The target is an alanine and proline rich membrane protein from the Mycobacterium simiae complex, possibly just one domain of it. The site is mostly helical, with a few loop residues, and mixes hydrophobic side chains with polar and charged ones.

Target sequence: MGLLAVATSSRQVFDAGSRYLSTKLAEQPATPPDLAAAIQKLANIYQQLAIDYLAEAPDSETNPLIRAGTDAHTTIEGLCK

The binder is an antibody Fv, which starts as: VH: DVQLQESGPSLVKPSQTLSLTCSVTGDSITRRGWSWIRKFPGNRLEYMGYVEYDGSTYYNPSLKSRISITRDTSKNQYYLDLNSVTTEDTATYYCANQRHDYWGQGTLVTVSA VL: DIVLTQSPATLSVTPGNSVSLSCRASQSVFIFLHWYQQKSHESPRLLIKFAVVRESGIPSRFSGSGSGTDFTLSINSVETEDFGMYFCQQFYNDHETFGGGTKLEIK

Predicted complex (target, then binder):
């Protein structure tokens, strides 16, 4: 994800990330349920961030989502160990 | 556009409390998180802490017994209080929003006997 | 604390040449890393957000790459106004930290 081509906007980064996670989850139906749920949650958070950046939402809306995203990322990493 | 301006003393004696004000124009402080960052001699930056849109705070653990960040929403200002300063607290102090796309000009505070 | 190590500490370059600045994190910060420029007597200026997203108004010669622990700021065809300090900053957790900086100076 971070090794992809230079993104031109925050919306594009999170929109691409959401689509990638959703696609990978759909391609791998054998994913353990707790991991699948965590990945779906992260994809949903990224989709909301993309919408918020498109709408030029204030920090009061985007900051909680950034925190939720980092928490979800930590959860996913823990489940993959 | 959002503008921030630091104000307060440029000289503080050791053991005193350093108190700074950040005045914000162009947006309500209740819409964003707001932070204090300082730059020491030698170009080292330190994140000191923030106050969120809802008034909750976070403080850098290295400062947590000495630091307080507060706000006055009626004046659209937020504040830094740093207790028990030493010469090691000499730095340029910046206010900034939590996303760090708006910064004040910075104010040099020297702690000297 | 998440430690960010920037290298090199000083980078001398002739205008027109390209450079890459490194920032390494002691643990993964995913994409939650920003790059800043700070010239003498100025406030820091946000250049790159989320490791790869150029901030509005930043020239296209600046680009960011990386994720996880290894991050790079690239400046293609350095111009004279680009000289100064460059910092990376992580915000993966509330204990936000900055790298020690890279000084970009004229060769």
């Amino acid at each position: 994800m971070g090794l992809l081509a230079v993104a031109t906007s925050s919306r594009q980064v999170f929109d691409a990330g959401s689509r990638y996670l959703s696609t990978k989850l759909a391609e791998q139906p054998a994913t353990p349920p707790d991991l699948a749920a965590a990945i779906q949650k992260l994809a949903n958070i990224y989709q909301q961030l993309a919408i918020d950046y498109l709408a030029e939402a204030p920090d009061s809306e985007t900051n909680p989502l950034i925190r939720a995203g980092t928490d979800a990322h930590t959860t996913i990493e823990g489940l993959c160990k | 556009d959002v503008q921030l301006q630091e104000s307060g003393p440029s000289l503080v004696k050791p053991s005193q409390t350093l108190s700074l004000t950040c005045s914000v124009t162009g947006d309500s402080i209740t819409r964003r998180g707001w932070s204090w960052i300082r730059k020491f001699p030698g170009n080292r930056l330190e994140y000191m802490g923030y106050v969120e849109y809802d008034g909750s705070t976070y403080y850098n653990p290295s400062l947590k017994s000495r630091i307080s960040i507060t706000r006055d929403t009626s004046k659209n200002q937020y504040y830094l209080d740093l207790n028990s300063v030493t010469t090691e607290d000499t730095a340029t102090y910046y206010c900034a929003n939590q996303r760090h796309d708006y910064w004040g000009q910075g104010t040099l505070v020297t702690v000297s006997a | 604390d998440i430690v960010l190590t920037q290298s090199p500490a000083t980078l001398s370059v002739t205008p027109g040449n390209s450079v890459s600045l490194s920032c390494r994190a002691s643990q993964s910060v995913f994409i939650f890393l920003h790059w800043y420029q700070q010239k003498s007597h100025e406030s820091p200026r946000l250049l790159i957000k989320f490791a790869v997203v150029r901030e509005s108004g930043i020239p296209s010669r600046f680009s960011g790459s990386g994720s996880g622990t290894d991050f790079t700021l690239s400046i293609n065809s350095v111009e004279t106004e680009d000289f100064g300090m460059y910092f990376c900053q992580q915000f993966y957790n509330d204990h936000e930290t900055f790298g020690g900086g890279t000084k970009l100076e004229i060769k």

Residues are numbered sequentially along each chain, not by an antibody scheme. All structures here are computed, and every effect on binding comes from a calculated score rather than a measurement. Each step alters the parent sequence, meaning the best design so far.

## Step 1: Leucine in CDR-L2

What does light-chain p.Val53Leu do? It is predicted to destabilize the complex. Valine rests against target Ser9, Ser10 and Val13, while the leucine variant cannot be placed on the target with confidence. The longer side chain may fit this spot poorly, and valine stays.

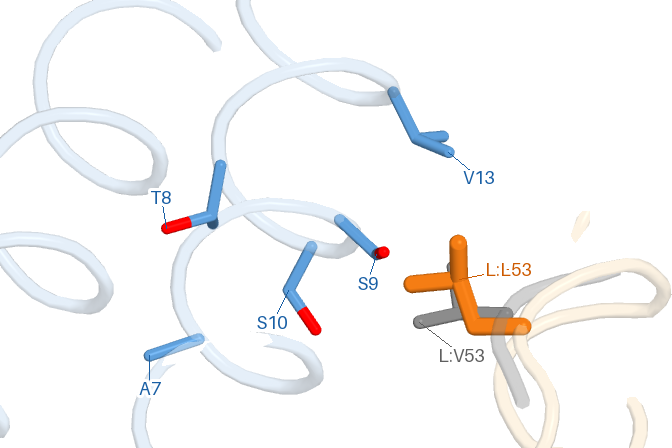
Light-chain p.Val53Leu, with the old side chain in gray, the new one in orange, and target residues including Ser9, Ser10 and Val13 in blue. Only one of the repeated predictions is pictured each time, with dashes for its possible hydrogen bonds; the description keeps to bonds found in a majority of the models.

## Step 2: Glutamine in CDR-L1

How does light-chain p.Ile31Gln fare? The predicted effect is negative. Isoleucine makes a hydrophobic contact with target Phe14, and a polar amide is probably a poorer partner for that ring. The variant has no reliable structure to confirm this, and it is dropped.

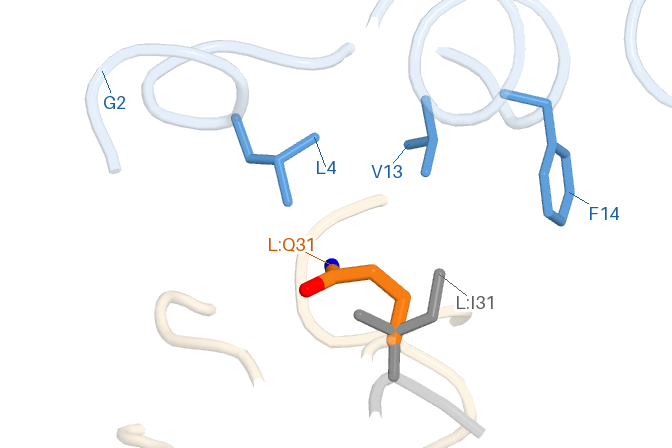
Light-chain p.Ile31Gln with target Val13 and Phe14.

## Step 3: A serine in each chain

What happens when heavy-chain p.Arg31Ser joins light-chain p.Val53Ser? The pair is inferior by the score and is set aside. Heavy-chain Arg31, in CDR-H1, only grazes target Pro58, Asp59 and Ser60, whereas the valine packs against target Ser9, Ser10 and Val13. Losing that packing is a plausible cause, but the variant's placement is uncertain and neither substitution is tested alone.

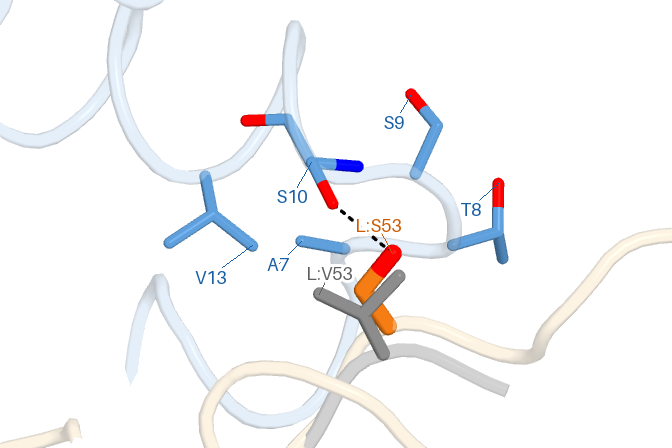
Light-chain p.Val53Ser with target Ser9, Ser10 and Val13.

## Step 4: Arginine in CDR-H3

What about heavy-chain p.Gln98Arg? It is predicted to stabilize the complex greatly, and it enters the parent sequence.

Glutamine hydrogen-bonds to target Asn63. Arginine gives up that bond and sits near target Arg67, a like charge, so its own contacts do not explain the gain. The benefit may come from rearrangement around target Asp59, which gains a hydrogen bond from the backbone of heavy-chain Gly33 and packing from heavy-chain Tyr53. Even there the picture is mixed: heavy-chain Arg99 stops packing against that aspartate, and the negative heavy-chain Glu52 comes close to it.

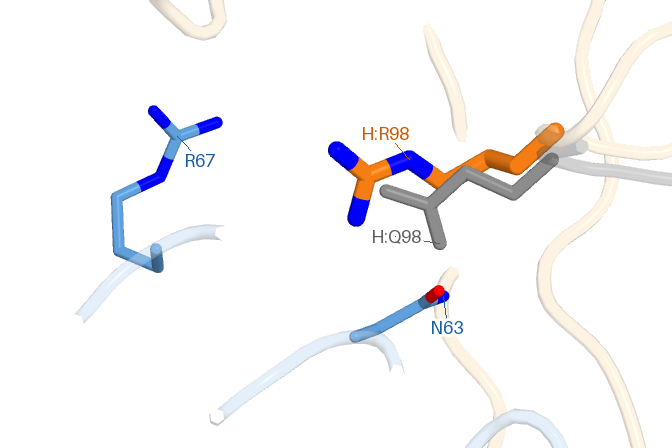
Heavy-chain p.Gln98Arg with target Asn63 and Arg67.

## Step 5: CDR-L1 and CDR-L3 together

What follows from light-chain p.Ser28Asn and p.Asp94Arg? By the model, the design is much more likely to bind, and both are carried forward.

Serine hardly reaches target Glu77, but asparagine hydrogen-bonds to it. Light-chain Phe30 shifts its packing from target Tyr46 to Glu77, and light-chain Phe32 picks up target His73. Meanwhile, the aspartate's salt bridge with target Arg67 gives way to packing between arginines, whose flat ends can stack despite their shared charge. The credit belongs to the pair.

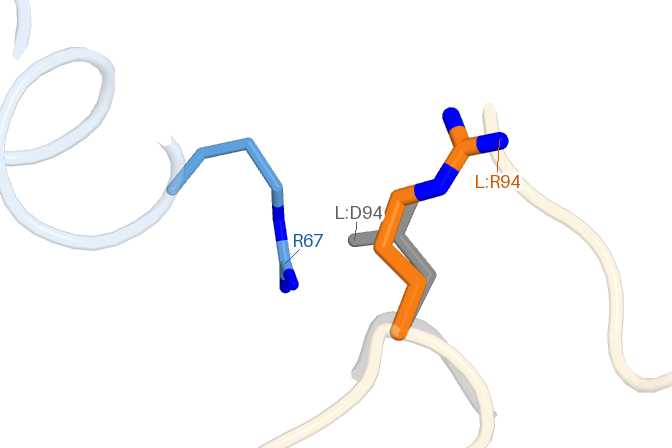
Light-chain p.Asp94Arg with target Arg67.

## Step 6: One ring out, one ring in

How do light-chain p.Phe32Leu and p.Val53Tyr affect the design? They are predicted to be very harmful, and neither is kept. The phenylalanine in CDR-L1 spans target Ile66, Thr70 and His73. Leucine may cover less of that helix, and tyrosine may crowd the valine's place beside target Ser9, Ser10 and Val13. No dependable structure emerges to distinguish these ideas.

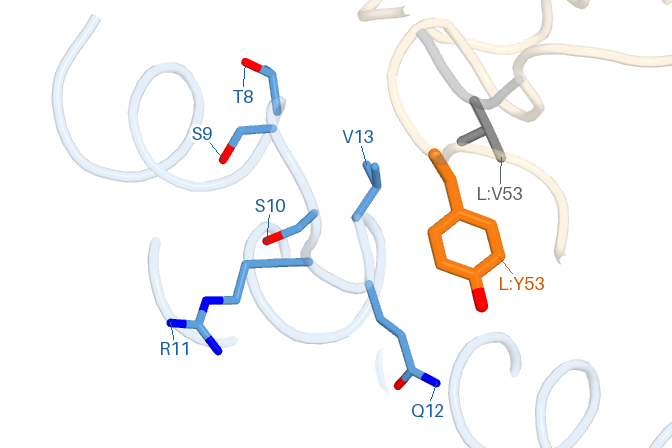
Light-chain p.Val53Tyr with target residues Thr8 through Val13.

## Step 7: Isoleucine in CDR-L2

Does the added carbon of light-chain p.Val53Ile matter? Yes, the variant is far inferior by the score. Isoleucine touches target Ser9, Ser10 and Val13 just as valine does, but neighbouring light-chain Phe50 loses its contact with target Ser10. A little extra bulk seems enough to disturb this patch, so valine remains.

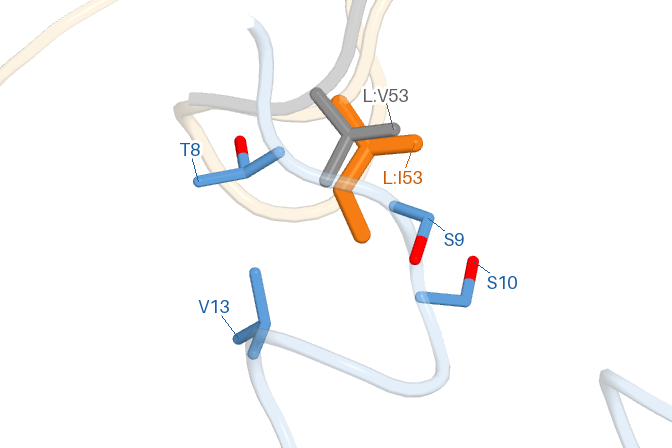
Light-chain p.Val53Ile with target Thr8, Ser9, Ser10 and Val13.

## Step 8: Leucine in CDR-L3

What is the result of light-chain p.Tyr92Leu? The predicted effect is strongly negative. Tyrosine lies against target Thr70 and His73, and hydrogen-bonds to the backbones of target Thr70 and Thr74 and to the latter's side chain. Leucine retains only packing and a backbone hydrogen bond with target Thr70. The ring and hydroxyl appear necessary to reach further along the helix, and tyrosine is retained.

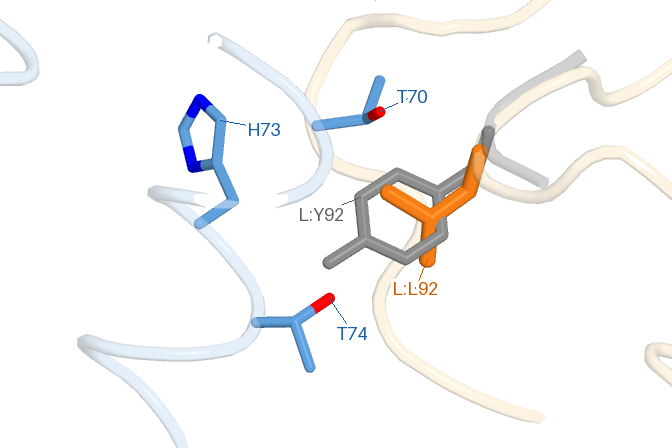
Light-chain p.Tyr92Leu with target Thr70, His73 and Thr74.

## Step 9: CDR-H3 and CDR-L2 together

Where do heavy-chain p.Arg98Thr and light-chain p.Phe50Leu lead? The model makes this variant much less likely to bind, and it is discarded. The phenylalanine nestles among target Ser10, Phe14, Tyr53 and Ile66, a largely hydrophobic cluster suited to a ring. The arginine only brushes target Asn63, though introducing it brought a large predicted gain. Either loss could matter, and the new contacts cannot be modelled reliably.

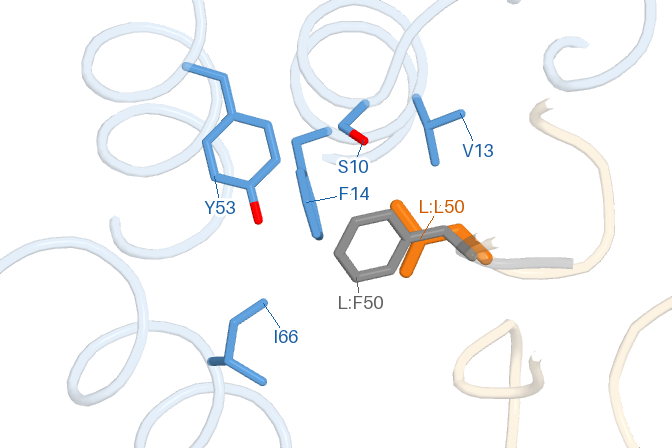
Light-chain p.Phe50Leu with target Ser10, Phe14, Tyr53 and Ile66.

## Step 10: Leucine in a new background

How does light-chain p.Val53Leu behave in the updated parent sequence? It is predicted to destabilize the complex severely and is again left behind. Valine still meets target Ser9, Ser10 and Val13, and leucine again leaves the antibody's position uncertain. The substitutions adopted elsewhere have apparently made no room for it.

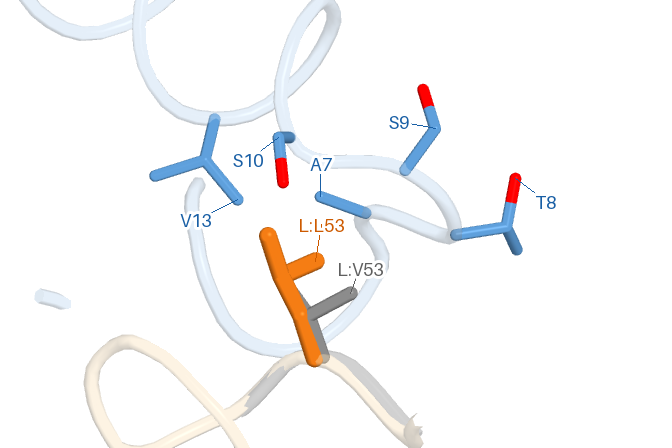
Light-chain p.Val53Leu with target Ala7 through Ser10 and Val13.

## Step 11: A hydroxyl in CDR-L1

What does light-chain p.Phe30Tyr change? It is predicted to be helpful and joins the parent sequence. Tyrosine preserves the ring's packing against target His73 and Glu77 and adds a hydrogen bond to that glutamate. A hydroxyl is a good donor for a carboxylate, which likely accounts for the gain.

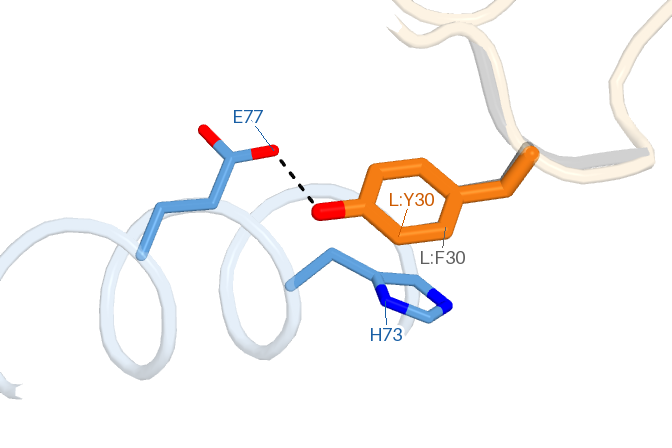
Light-chain p.Phe30Tyr with target His73 and Glu77.

## Step 12: CDR-H1 and CDR-H2 together

What comes of heavy-chain p.Gly33Gln and p.Tyr53Arg? Their predicted effect is sharply negative, so the parent sequence stands. The glycine backbone hydrogen-bonds to target Asp59, and the tyrosine leans on target Asp59 and Ser60. Glutamine might obstruct that close approach, and arginine might pack less well than the ring, but the variant gives no trustworthy arrangement to check.

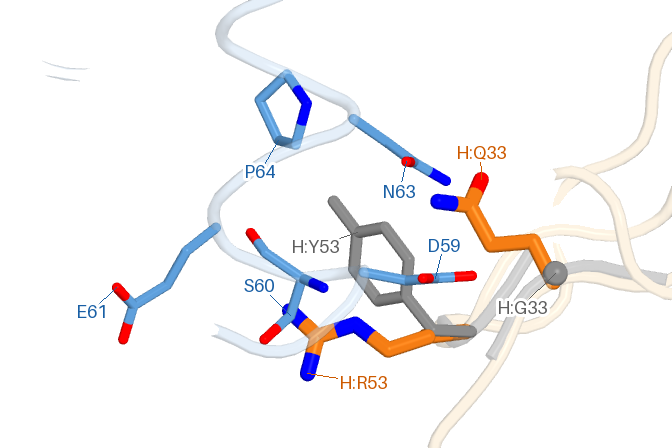
Heavy-chain p.Tyr53Arg and p.Gly33Gln, laid onto the parent sequence's pose, with target Asp59, Ser60, Asn63 and Pro64.

## Step 13: An aromatic position in each chain

How does heavy-chain p.Tyr53Phe do alongside light-chain p.Phe32Gly? By the score, the combination is greatly inferior and is not adopted. The first substitution removes a hydroxyl from the ring beside target Asp59 and Ser60. The second deletes the whole side chain covering target Ile66, Thr70 and His73. That looks the more drastic change, but without a settled structure or separate tests, the cause stays open.

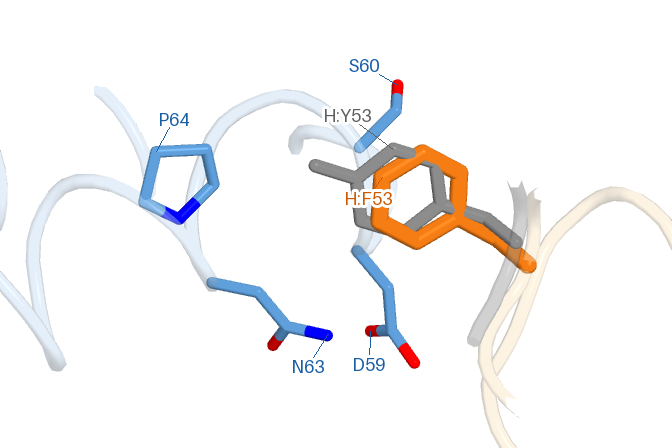
Heavy-chain p.Tyr53Phe with target Asp59, Ser60, Asn63 and Pro64.

## Step 14: Methionine in CDR-L3

What is the effect of light-chain p.Phe91Met? It is predicted to be very harmful. Phenylalanine presses on target Ile66, while flexible methionine finds no consistent contact. Light-chain Phe32 also loses target His73, and light-chain Tyr92 loses its bond to the backbone of target Thr74. The ring may brace its neighbours, and it stays.

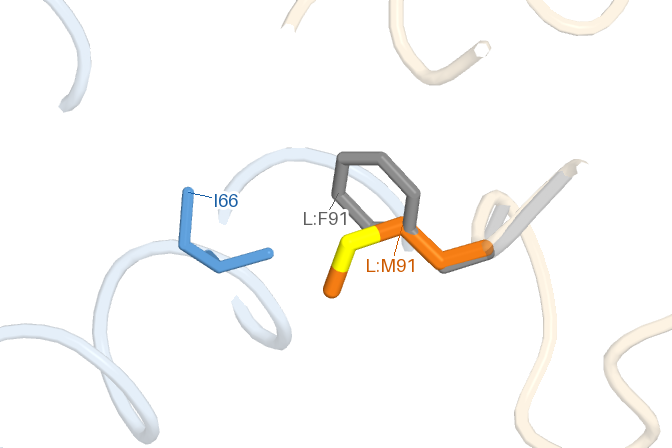
Light-chain p.Phe91Met with target Ile66.

## Step 15: Serine in CDR-L3

What happens with light-chain p.Arg94Ser? Binding becomes much less likely, by the model, and arginine is kept. It sits close to the like-charged target Arg67, which serine scarcely reaches. Heavy-chain Glu52 also moves away from target Asp59, but light-chain Tyr92 loses its bond to the target Thr74 backbone. Easing apparent repulsion seems not to repay the lost reach and hydrogen bond.

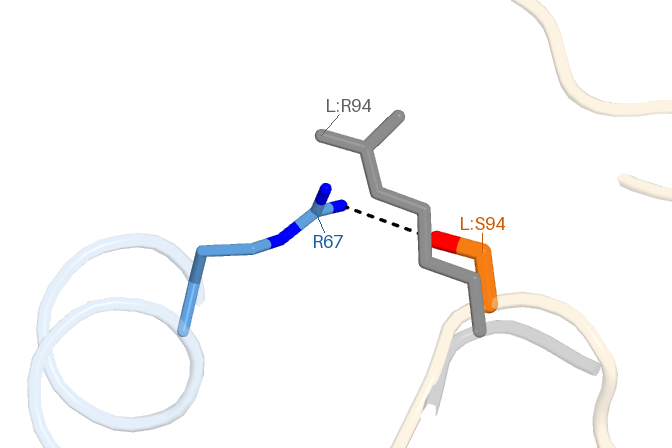
Light-chain p.Arg94Ser with target Arg67.

## Step 16: Glutamate in CDR-L3

What does reversing the charge with light-chain p.Arg94Glu do? The predicted effect is negative, though less so than with serine, and the parent sequence is unchanged. Glutamate packs against target Arg67 and turns the like-charge pairing into a salt bridge, so local contacts do not explain the result. At target Asp59, heavy-chain Arg99 regains packing, heavy-chain Tyr53 loses it, and heavy-chain Glu52 moves off. This partly reverses the shifts of step 4, which may be the cost.

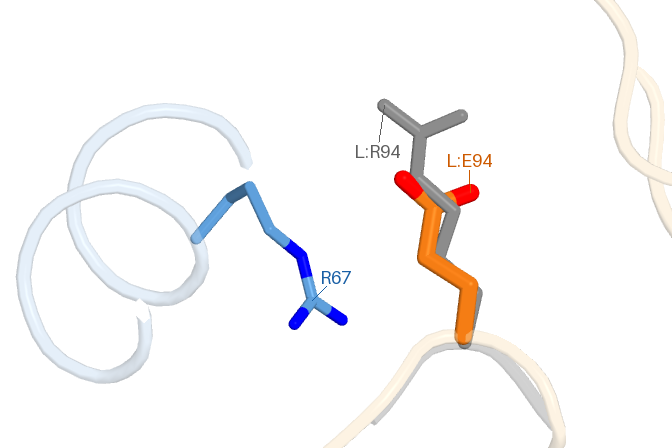
Light-chain p.Arg94Glu with target Arg67.

## What this target wants

The best design comes from step 11 and carries heavy-chain p.Gln98Arg with light-chain p.Ser28Asn, p.Phe30Tyr and p.Asp94Arg. It is far superior to the start by the score, and its interface is predicted with confidence.

Final sequence: VH: DVQLQESGPSLVKPSQTLSLTCSVTGDSITRRGWSWIRKFPGNRLEYMGYVEYDGSTYYNPSLKSRISITRDTSKNQYYLDLNSVTTEDTATYYCANRRHDYWGQGTLVTVSA VL: DIVLTQSPATLSVTPGNSVSLSCRASQNVYIFLHWYQQKSHESPRLLIKFAVVRESGIPSRFSGSGSGTDFTLSINSVETEDFGMYFCQQFYNRHETFGGGTKLEIK

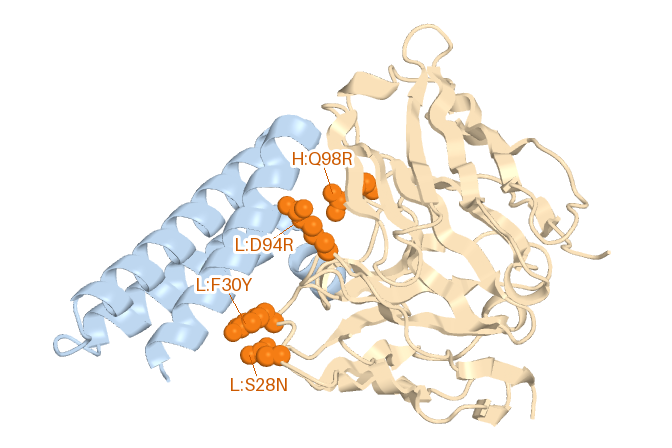
The whole final complex, with the target in pale blue, the binder in pale orange, and side chains that differ from the start as orange spheres.

The predictions favor an aromatic light-chain surface: Phe32, Phe50 and Phe91 around target Ile66, plus light-chain Tyr92 and Tyr30 to pack along the helix and hydrogen-bond to target Thr74 and Glu77, respectively. They also favor hydrophobic light-chain Ile31 against target Phe14 and compact light-chain Val53 beside target Ser10 and Val13.

Target Asp59 anchors the other side, taking a salt bridge from heavy-chain Arg99, a backbone hydrogen bond from heavy-chain Gly33, and packing from heavy-chain Arg32 and Tyr53. Arginine is the preferred residue among those tried at heavy-chain 98 and light-chain 94, despite nearby target Arg67.

By these predictions, a designer should avoid enlarging light-chain Val53, making light-chain Ile31 polar, removing interface rings, or choosing residues near target Arg67 on charge alone.